A binder for this site had to meet two kinds of chemistry at once: aromatic rings and a proline, which offer nonpolar surface, and backbone groups and basic side chains, which are costly to take out of water without a polar partner. The target was a pyridoxamine 5'-phosphate oxidase N-terminal domain-containing protein from the Terrabacteria group. All structures and binding outcomes here came from a model, and none was measured.

Target sequence: MLTEVFFACLQHDGIVSVATTSADGEPHIANTWNKYLIVTEDEKILIPCYGFRKTERNAEACPHLAVTLGSHEVEGHRGMGTGFLLTGTAEFRKDGELFDRMKAKCPFANRVLIFTPDSCKQTL

Starting minibinder, 86 residues: GLEDLSNAQLDKLFLQVFKAGWKIVKKYRPSGDFKAARKEMYAPHKAIAKKFGVPFTADIRKRFLEAVSVFLAQNDDGDDSALKDN

This is the structural model for those sequences.
């Protein structure tokens, strides 16, 4: 599901946007950065958290969410710059193997967002 | 360095790093001069590192600034609820 171009984006600075929906239908976006992500061998995407409280509440109510990311420094379909739209589900953990892995990389994290994508589309 | 601290110690250290960073960012938000904000964070971040027995190297300063950036990206403007837990 995740391509070589996707992993190339993660080698460069960029914004990761996490889009969720509240129980009342209100959209919300919160952000992090490409460089703090960990991609597991089974293609889960780990995101370090110290916050994301509204994101977490929304994901508990409406568990299917979207993530976007990209890089201006990676060749896309139409020249330099490319991005991705992912959909999937999220779980937040305060312990366990995936949290420990995230804490080692990002000592500031007090939770880990475990995103399991079900779709990944290159948008540029 | 940070690898010598327990998870509980890290959480306490970064709470203080975030509180100091948040206070300074709010001060500079109207002007948008975040280069000046990062410069102002040097002294309080150095003091926090000293409190926890962490040498305040260029790498530690960079990691503190990066952590503040992640915090700012993950939290709504004006929402400091994550800073009140603990």
């Amino acid at each position: 599901m995740l391509t070589e171009v996707f992993f190339a984006c993660l080698q460069h600075d960029g914004i990761v946007s996490v889009a969720t929906t509240s129980a009342d239908g209100e959209p919300h976006i919160a952000n992090t950065w490409n460089k703090y992500l960990i991609v597991t061998e089974d293609e889960k995407i780990l995101i370090p958290c110290y916050g994301f409280r509204k994101t977490e509440r929304n994901a508990e109510a409406c568990p299917h969410l979207a993530v976007t990311l990209g890089s201006h420094e990676v060749e896309g379909h139409r020249g330099m710059g490319t991005g991705f739209l992912l959909t999937g589900t999220a779980e937040f953990r305060k312990d366990g193997e995936l949290f420990d892995r995230m804490k080692a990389k990002c000592p500031f994290a007090n939770r880990v967002l475990i995103f399991t994508p079900d779709s990944c589309k290159q948008t540029l | 360095g940070l690898e010598d601290l327990s998870n509980a110690q890290l959480d306490k250290l970064f709470l203080q790093v975030f509180k100091a960073g948040w206070k300074i960012v709010k001060k500079y938000r109207p002007s948008g001069d975040f280069k000046a904000a990062r410069k102002e964070m040097y002294a309080p971040h150095k003091a926090i590192a000293k409190k926890f027995g962490v040498p305040f190297t260029a790498d530690i300063r960079k990691r503190f600034l990066e952590a503040v950036s992640v915090f700012l990206a993950q939290n709504d403007d004006g929402d400091d609820s994550a800073l009140k837990d603990n």

Each design was made from the incumbent, the best binder so far, and its mutations were carried forward only if it improved on that binder. Residues belong to the binder unless labelled as the target's.

The first design was F14→Y + F71→D. In helix 1, F14 lay against target P107 and F108, while F71 in helix 3 met target Y50. Predicted binding was about the same. Both replacements kept those partners, and loop residue D76 gained contacts as others were lost, so gains may have offset losses.

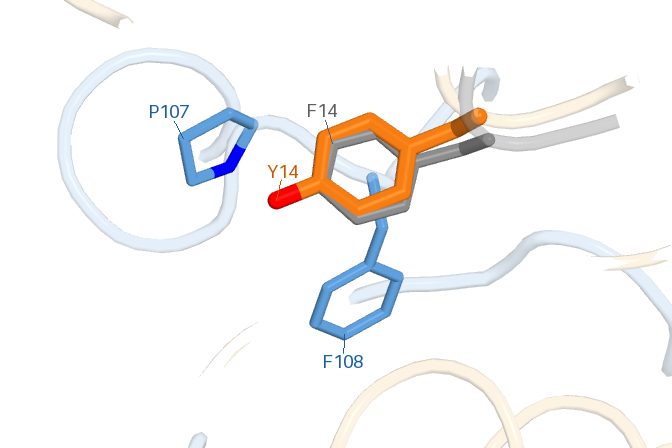
F14→Y beside target P107 and F108, with the old side chain gray, the new one orange and target residues blue. Dashes in these pictures mark polar contacts in a single prediction; the text goes by what most predictions agree on, which may be fewer bonds.

D11→W + V70→S changed a helix 1 aspartate paired with target K103 and a helix 3 valine resting on target Y36 and F108. Predicted affinity fell sharply. The model could not place the binder reliably. Losing the salt bridge or setting a hydroxyl against the aromatic rings could each have been responsible.

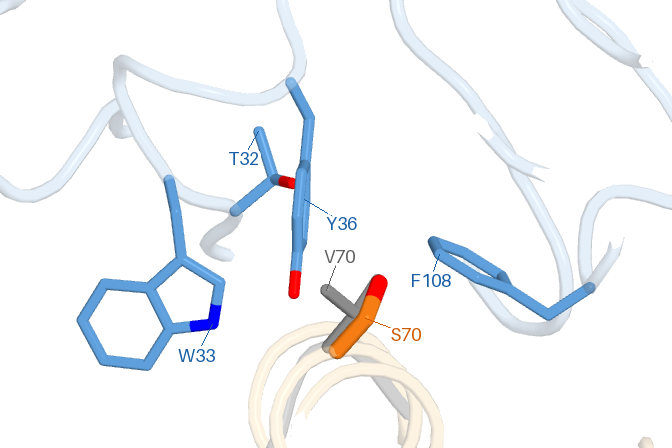
V70→S with target T32, W33, Y36 and F108.

S81→W enlarged a helix 4 residue that only grazed target R53. The calculation showed no real preference. The tryptophan lay against that arginine, but the salt bridge from D85 to it disappeared, suggesting that one interaction had been traded for another.

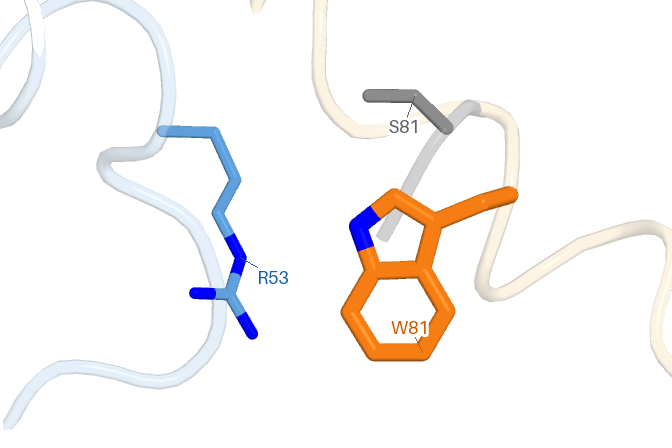
S81→W next to target R53.

L2→I altered a loop residue in marginal contact with target P107. Predicted affinity held steady. Isoleucine found no lasting partner, consistent with a position that contributed little.

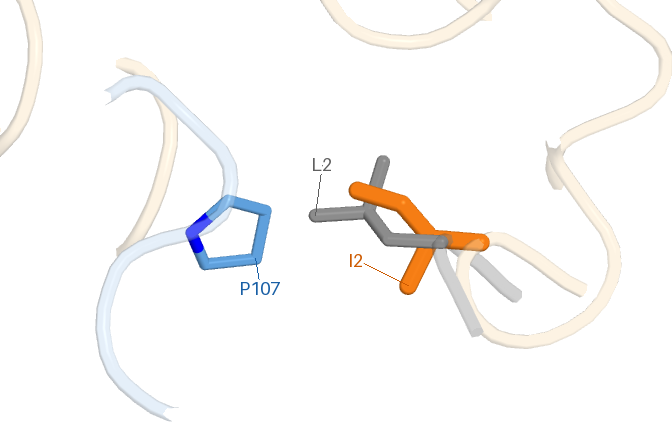
L2→I near target P107.

D85→A removed the loop carboxylate that paired with target R53. This was expected neither to help nor to hurt. Alanine made no stable contact, and the lost bridge had probably been worth little, as is common where water competes for both charges.

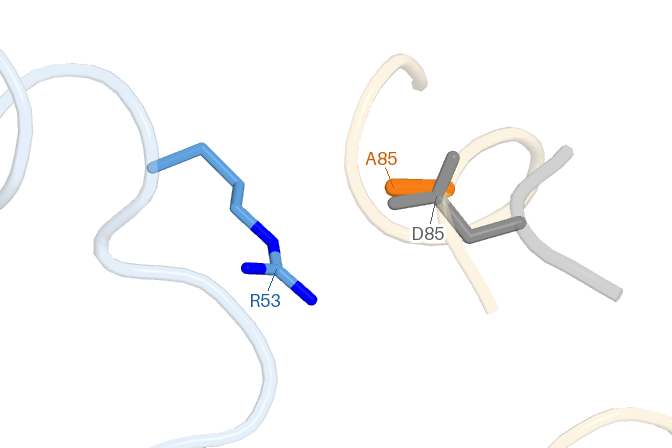
D85→A and target R53.

In L10→D + D76→L, the helix 1 leucine had rested on target K103 and P107, and the loop aspartate had hydrogen-bonded to target H28. Predicted binding hardly moved. D10 only brushed the same partners, L76 skimmed target I29, A30 and N31, and F71 reached target G51. The contacts did not explain why the losses cost so little.

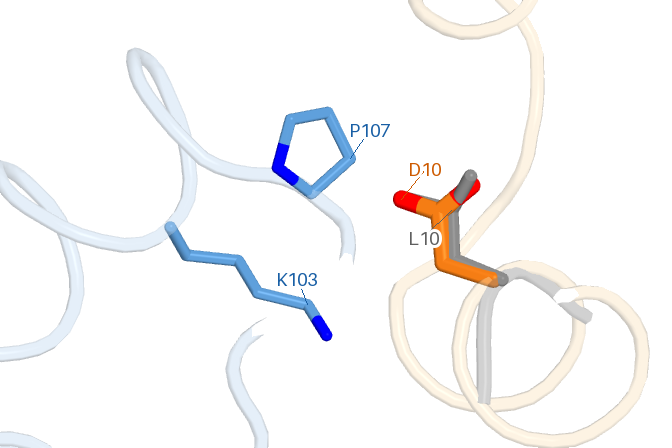
L10→D beside target K103 and P107.

N7→Y + L72→V replaced a helix 1 asparagine touching target K103 and a helix 3 leucine with no regular partner. The pair was predicted to boost binding and became the incumbent. Y7 kept the lysine contact, reached target F99 and hydrogen-bonded to target D100, while V72 stayed unengaged. Tyrosine's ring and hydroxyl plausibly suited this mixed patch, although neither mutation was tested alone.

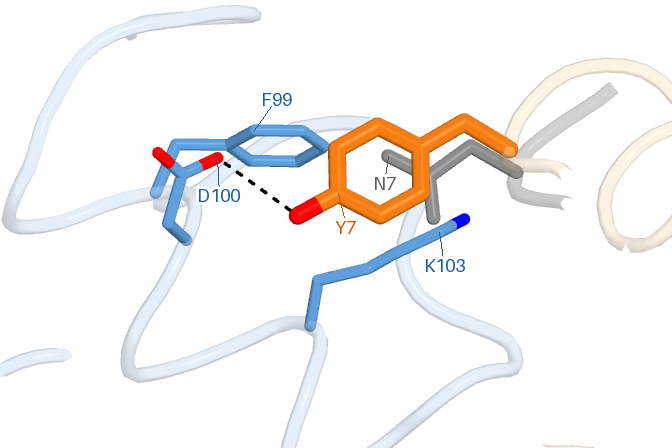
N7→Y with target F99, D100 and K103.

Next came F14→L + Q74→V. F14 covered target P107 and F108; Q74, in helix 3, hydrogen-bonded to target T32 and the backbone of target N31, P48, Y50 and G51. The calculation strongly disfavored the design, and no dependable bound arrangement emerged. Valine could not supply glutamine's side-chain hydrogen bonds, a likely cost, but the missing ring at 14 may also have mattered.

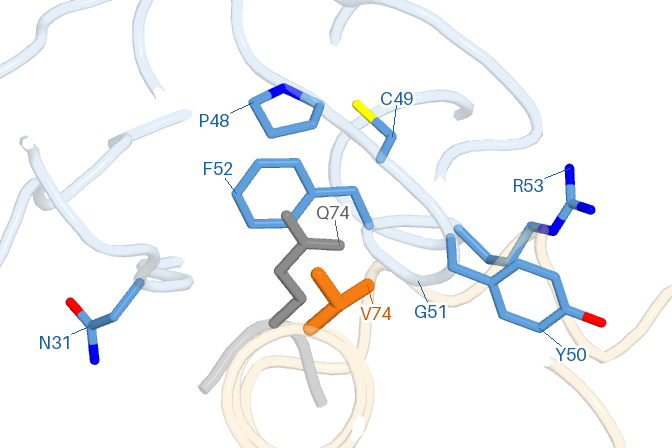
Q74→V overlaid on the earlier pose, with target N31 and P48 through R53.

F18→L + D77→E changed a helix 1 ring lying on target Y50 and F108 and a loop residue touching target H28. Predicted affinity rose, and both mutations were kept. L18 retained only target Y50, and E77 had no settled contact. Along helix 3, R63 gained a hydrogen bond to the backbone of target K105, while E66 lost its salt bridge to target K35. The binder may have seated differently, but the cause was unclear.

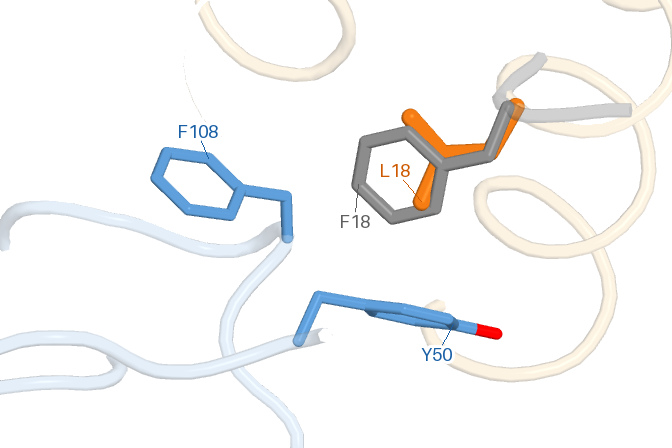
F18→L beside target Y50 and F108.

L83→G removed a helix 4 side chain at the fringe of target Y50. Predicted binding was essentially unchanged. Glycine made no persistent contact, while F71 met target G51 and D76 engaged target H28. The leucine appeared dispensable in this setting.

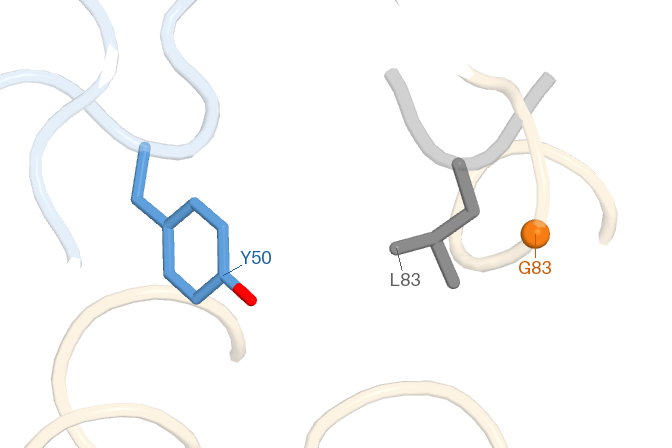
L83→G near target Y50.

F14→D + A67→I altered two residues that converged on target F108 from helices 1 and 3, with F14 also covering target P107. Predicted binding was far weaker, and the binder's placement became uncertain. A charge against nonpolar surface, crowding by isoleucine, or both could have accounted for it.

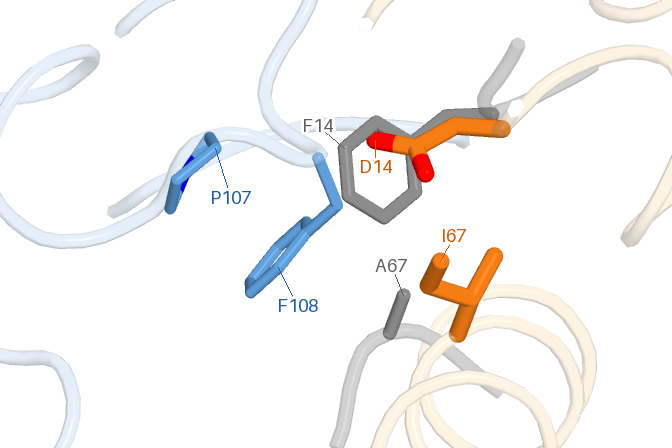
F14→D + A67→I with target P107 and F108.

A67→I + Q74→I changed the alanine on target F108 together with the glutamine bonded to target T32 and nearby target backbone. The combination was expected to hurt badly. I67 still met target F108. I74 lay against target N31 and W33 and kept a backbone hydrogen bond to the former, but the rest of glutamine's network vanished, as did the bonds from S69 to target W33. Those polar losses offered a likely explanation, without clearing I67.

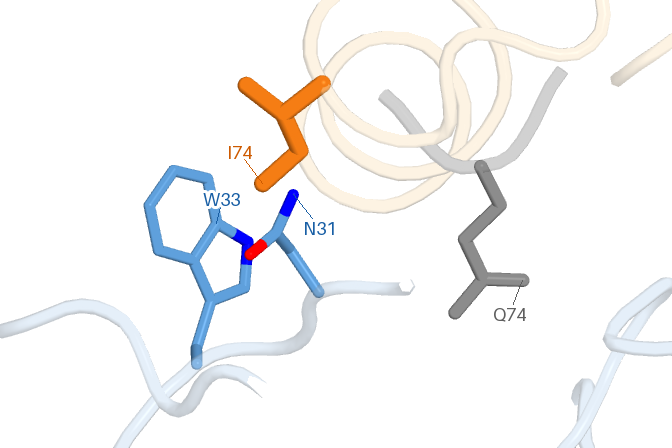
Q74→I with target N31 and W33, the old binder overlaid on the new pose.

K84→E reversed the charge of a helix 4 residue that had no stable target partner. The calculation favored it, making it the new incumbent. E84 also stayed out of contact, but F71 gained target G51, and D76 touched and hydrogen-bonded to target H28. Those same contacts had appeared with L83→G without benefit, so longer-range attraction to basic target residues such as R53, K54 and R57 was a possible reason instead.

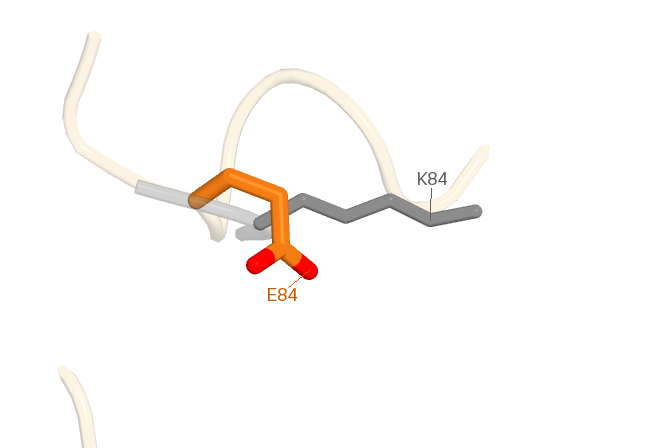
K84→E, with no target residue close enough to be drawn.

E77→D restored the original loop residue where glutamate by now lay against target K54 and formed a salt bridge with target R57. The reversion was predicted to diminish binding. Aspartate, one methylene shorter, only grazed the lysine and lost the bridge, suggesting that reach mattered as well as charge.

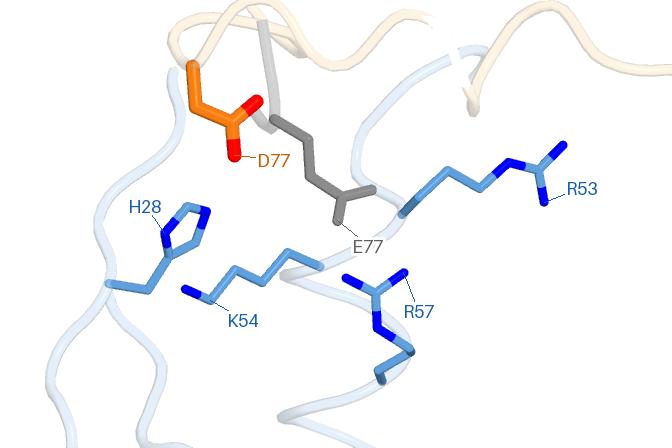
E77→D with target H28, R53, K54 and R57.

D11→Q + N86→H replaced the salt-bridge partner of target K103 and an unengaged terminal residue. Predicted affinity fell. Q11 merely brushed target Y50, and H86 found no steady partner. Loss of the charge pair was the simplest reading, though it was not isolated.

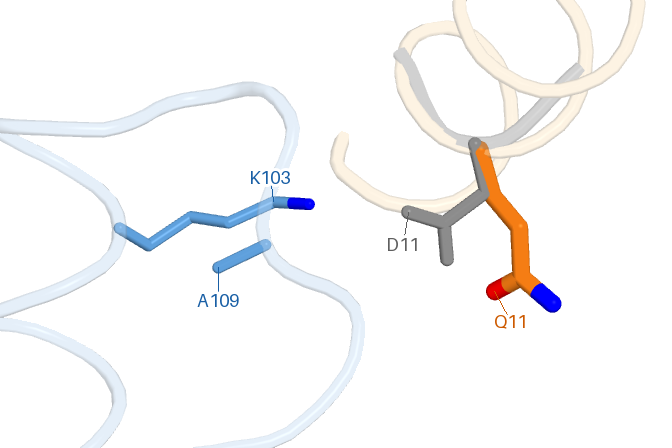
D11→Q near target K103 and A109.

F14→V + A67→E returned to the two residues sharing target F108, the first of which also touched target P107. The design was heavily disfavored by the calculation. Both replacements reached target F108, but V14 missed the proline, Y7 lost target F99 and D100, and L10 lost target K103. A smaller side chain may have unseated helix 1, and a carboxylate beside the ring may have added a desolvation cost.

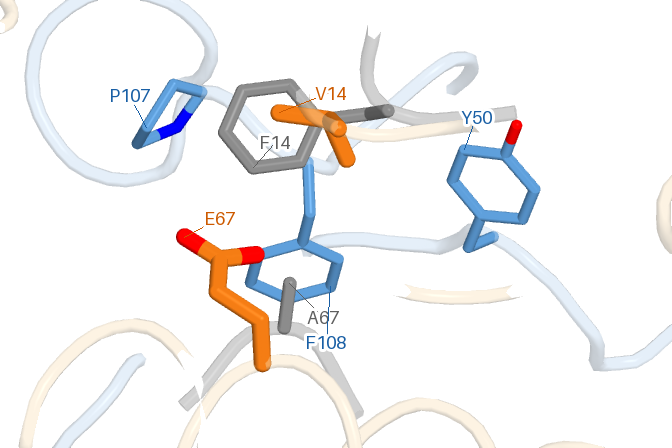
F14→V + A67→E with target Y50, P107 and F108.

E66→L + A73→I changed helix 3 residues resting on target Y36 and W33, respectively. Predicted binding was weaker. L66 kept its partner and I73 spread onto target N31 and T32 as well, but R63 lost its bond to target K105 and F71 left target G51. The added bulk perhaps shifted the helix.

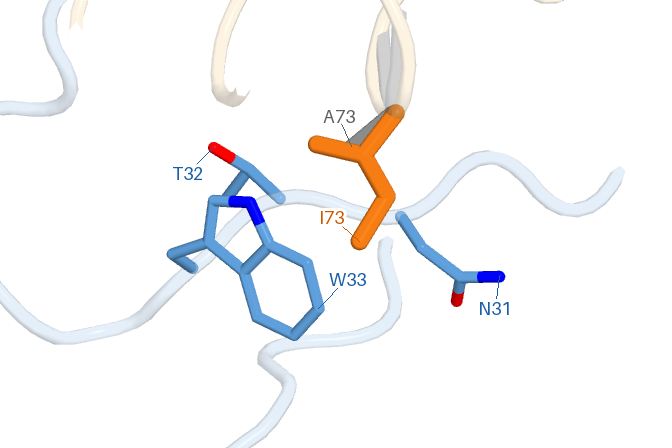
A73→I beside target N31, T32 and W33.

F71→T + A73→Y replaced the ring on target Y50 and G51 and the methyl on target W33. Predicted affinity fell steeply. T71 touched target Y50 and F108, and Y73 reached target I15, N31, T32 and W33. However, S69 lost its backbone hydrogen bond to target W33, and Q74 lost target T32. Tyrosine may have wedged these polar contacts apart, although the change at 71 could have contributed.

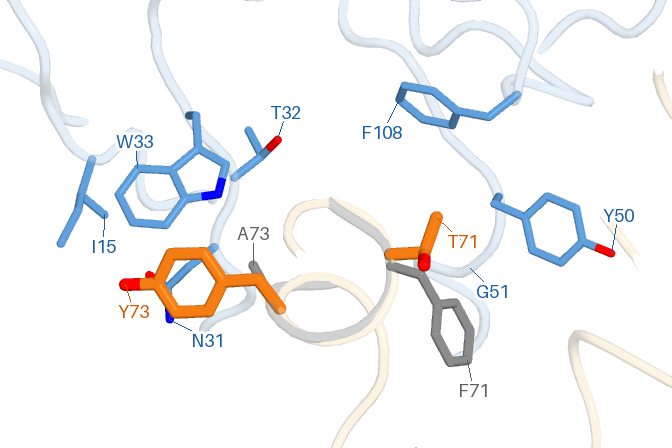
F71→T + A73→Y with target I15, N31, T32, W33, Y50, G51 and F108.

The best design overall carried N7→Y + F18→L + L72→V + D77→E + K84→E. Its predicted binding was far stronger than that of the starting binder, and its interface was modelled with confidence.

Final sequence: GLEDLSYAQLDKLFLQVLKAGWKIVKKYRPSGDFKAARKEMYAPHKAIAKKFGVPFTADIRKRFLEAVSVFVAQNDEGDDSALEDN

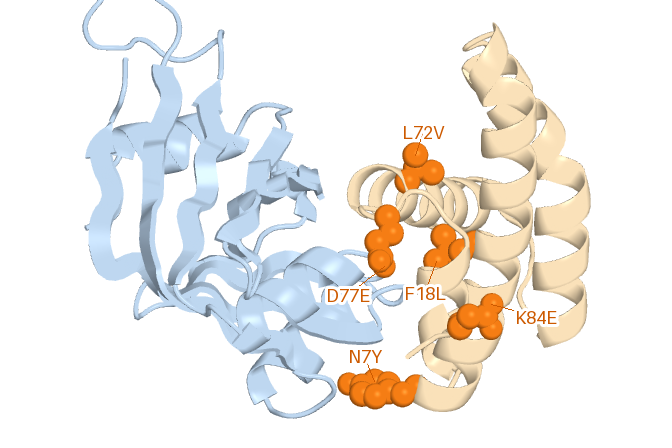
The final complex, with the target pale blue, the binder pale orange and side chains that differ from the start as orange spheres.

Taken together, the predictions favored a nonpolar core around target Y36, P107 and F108: an aromatic ring at binder position 14, a small alanine at 67 and valine at 70. Beside it they favored Q74, whose amide could bond to the target backbone, with S69 hydrogen-bonded to target W33 and a small residue at 73. These preferences were inferred from contacts and paired mutations, so individual shares remained uncertain.

Around that core, the favored design placed tyrosine at 7 against target F99 and D100, an acid at 11 opposite target K103, and leucine at 18 on target Y50. Glutamate was preferred at 77, where it reached target R57, and at 84, despite no direct contact. D76 ended up bonded to target H28 and the backbone of target R53 through T55, although an earlier design had tolerated its replacement.

The changes to avoid, by these predictions, were those found in the disfavored designs: losing the ring at 14, enlarging 67 or 73, making 70 polar, putting an aliphatic residue at 74, removing the charge at 11 or shortening 77. The mutations tried at 2, 81, 83 and 85 made little computed difference.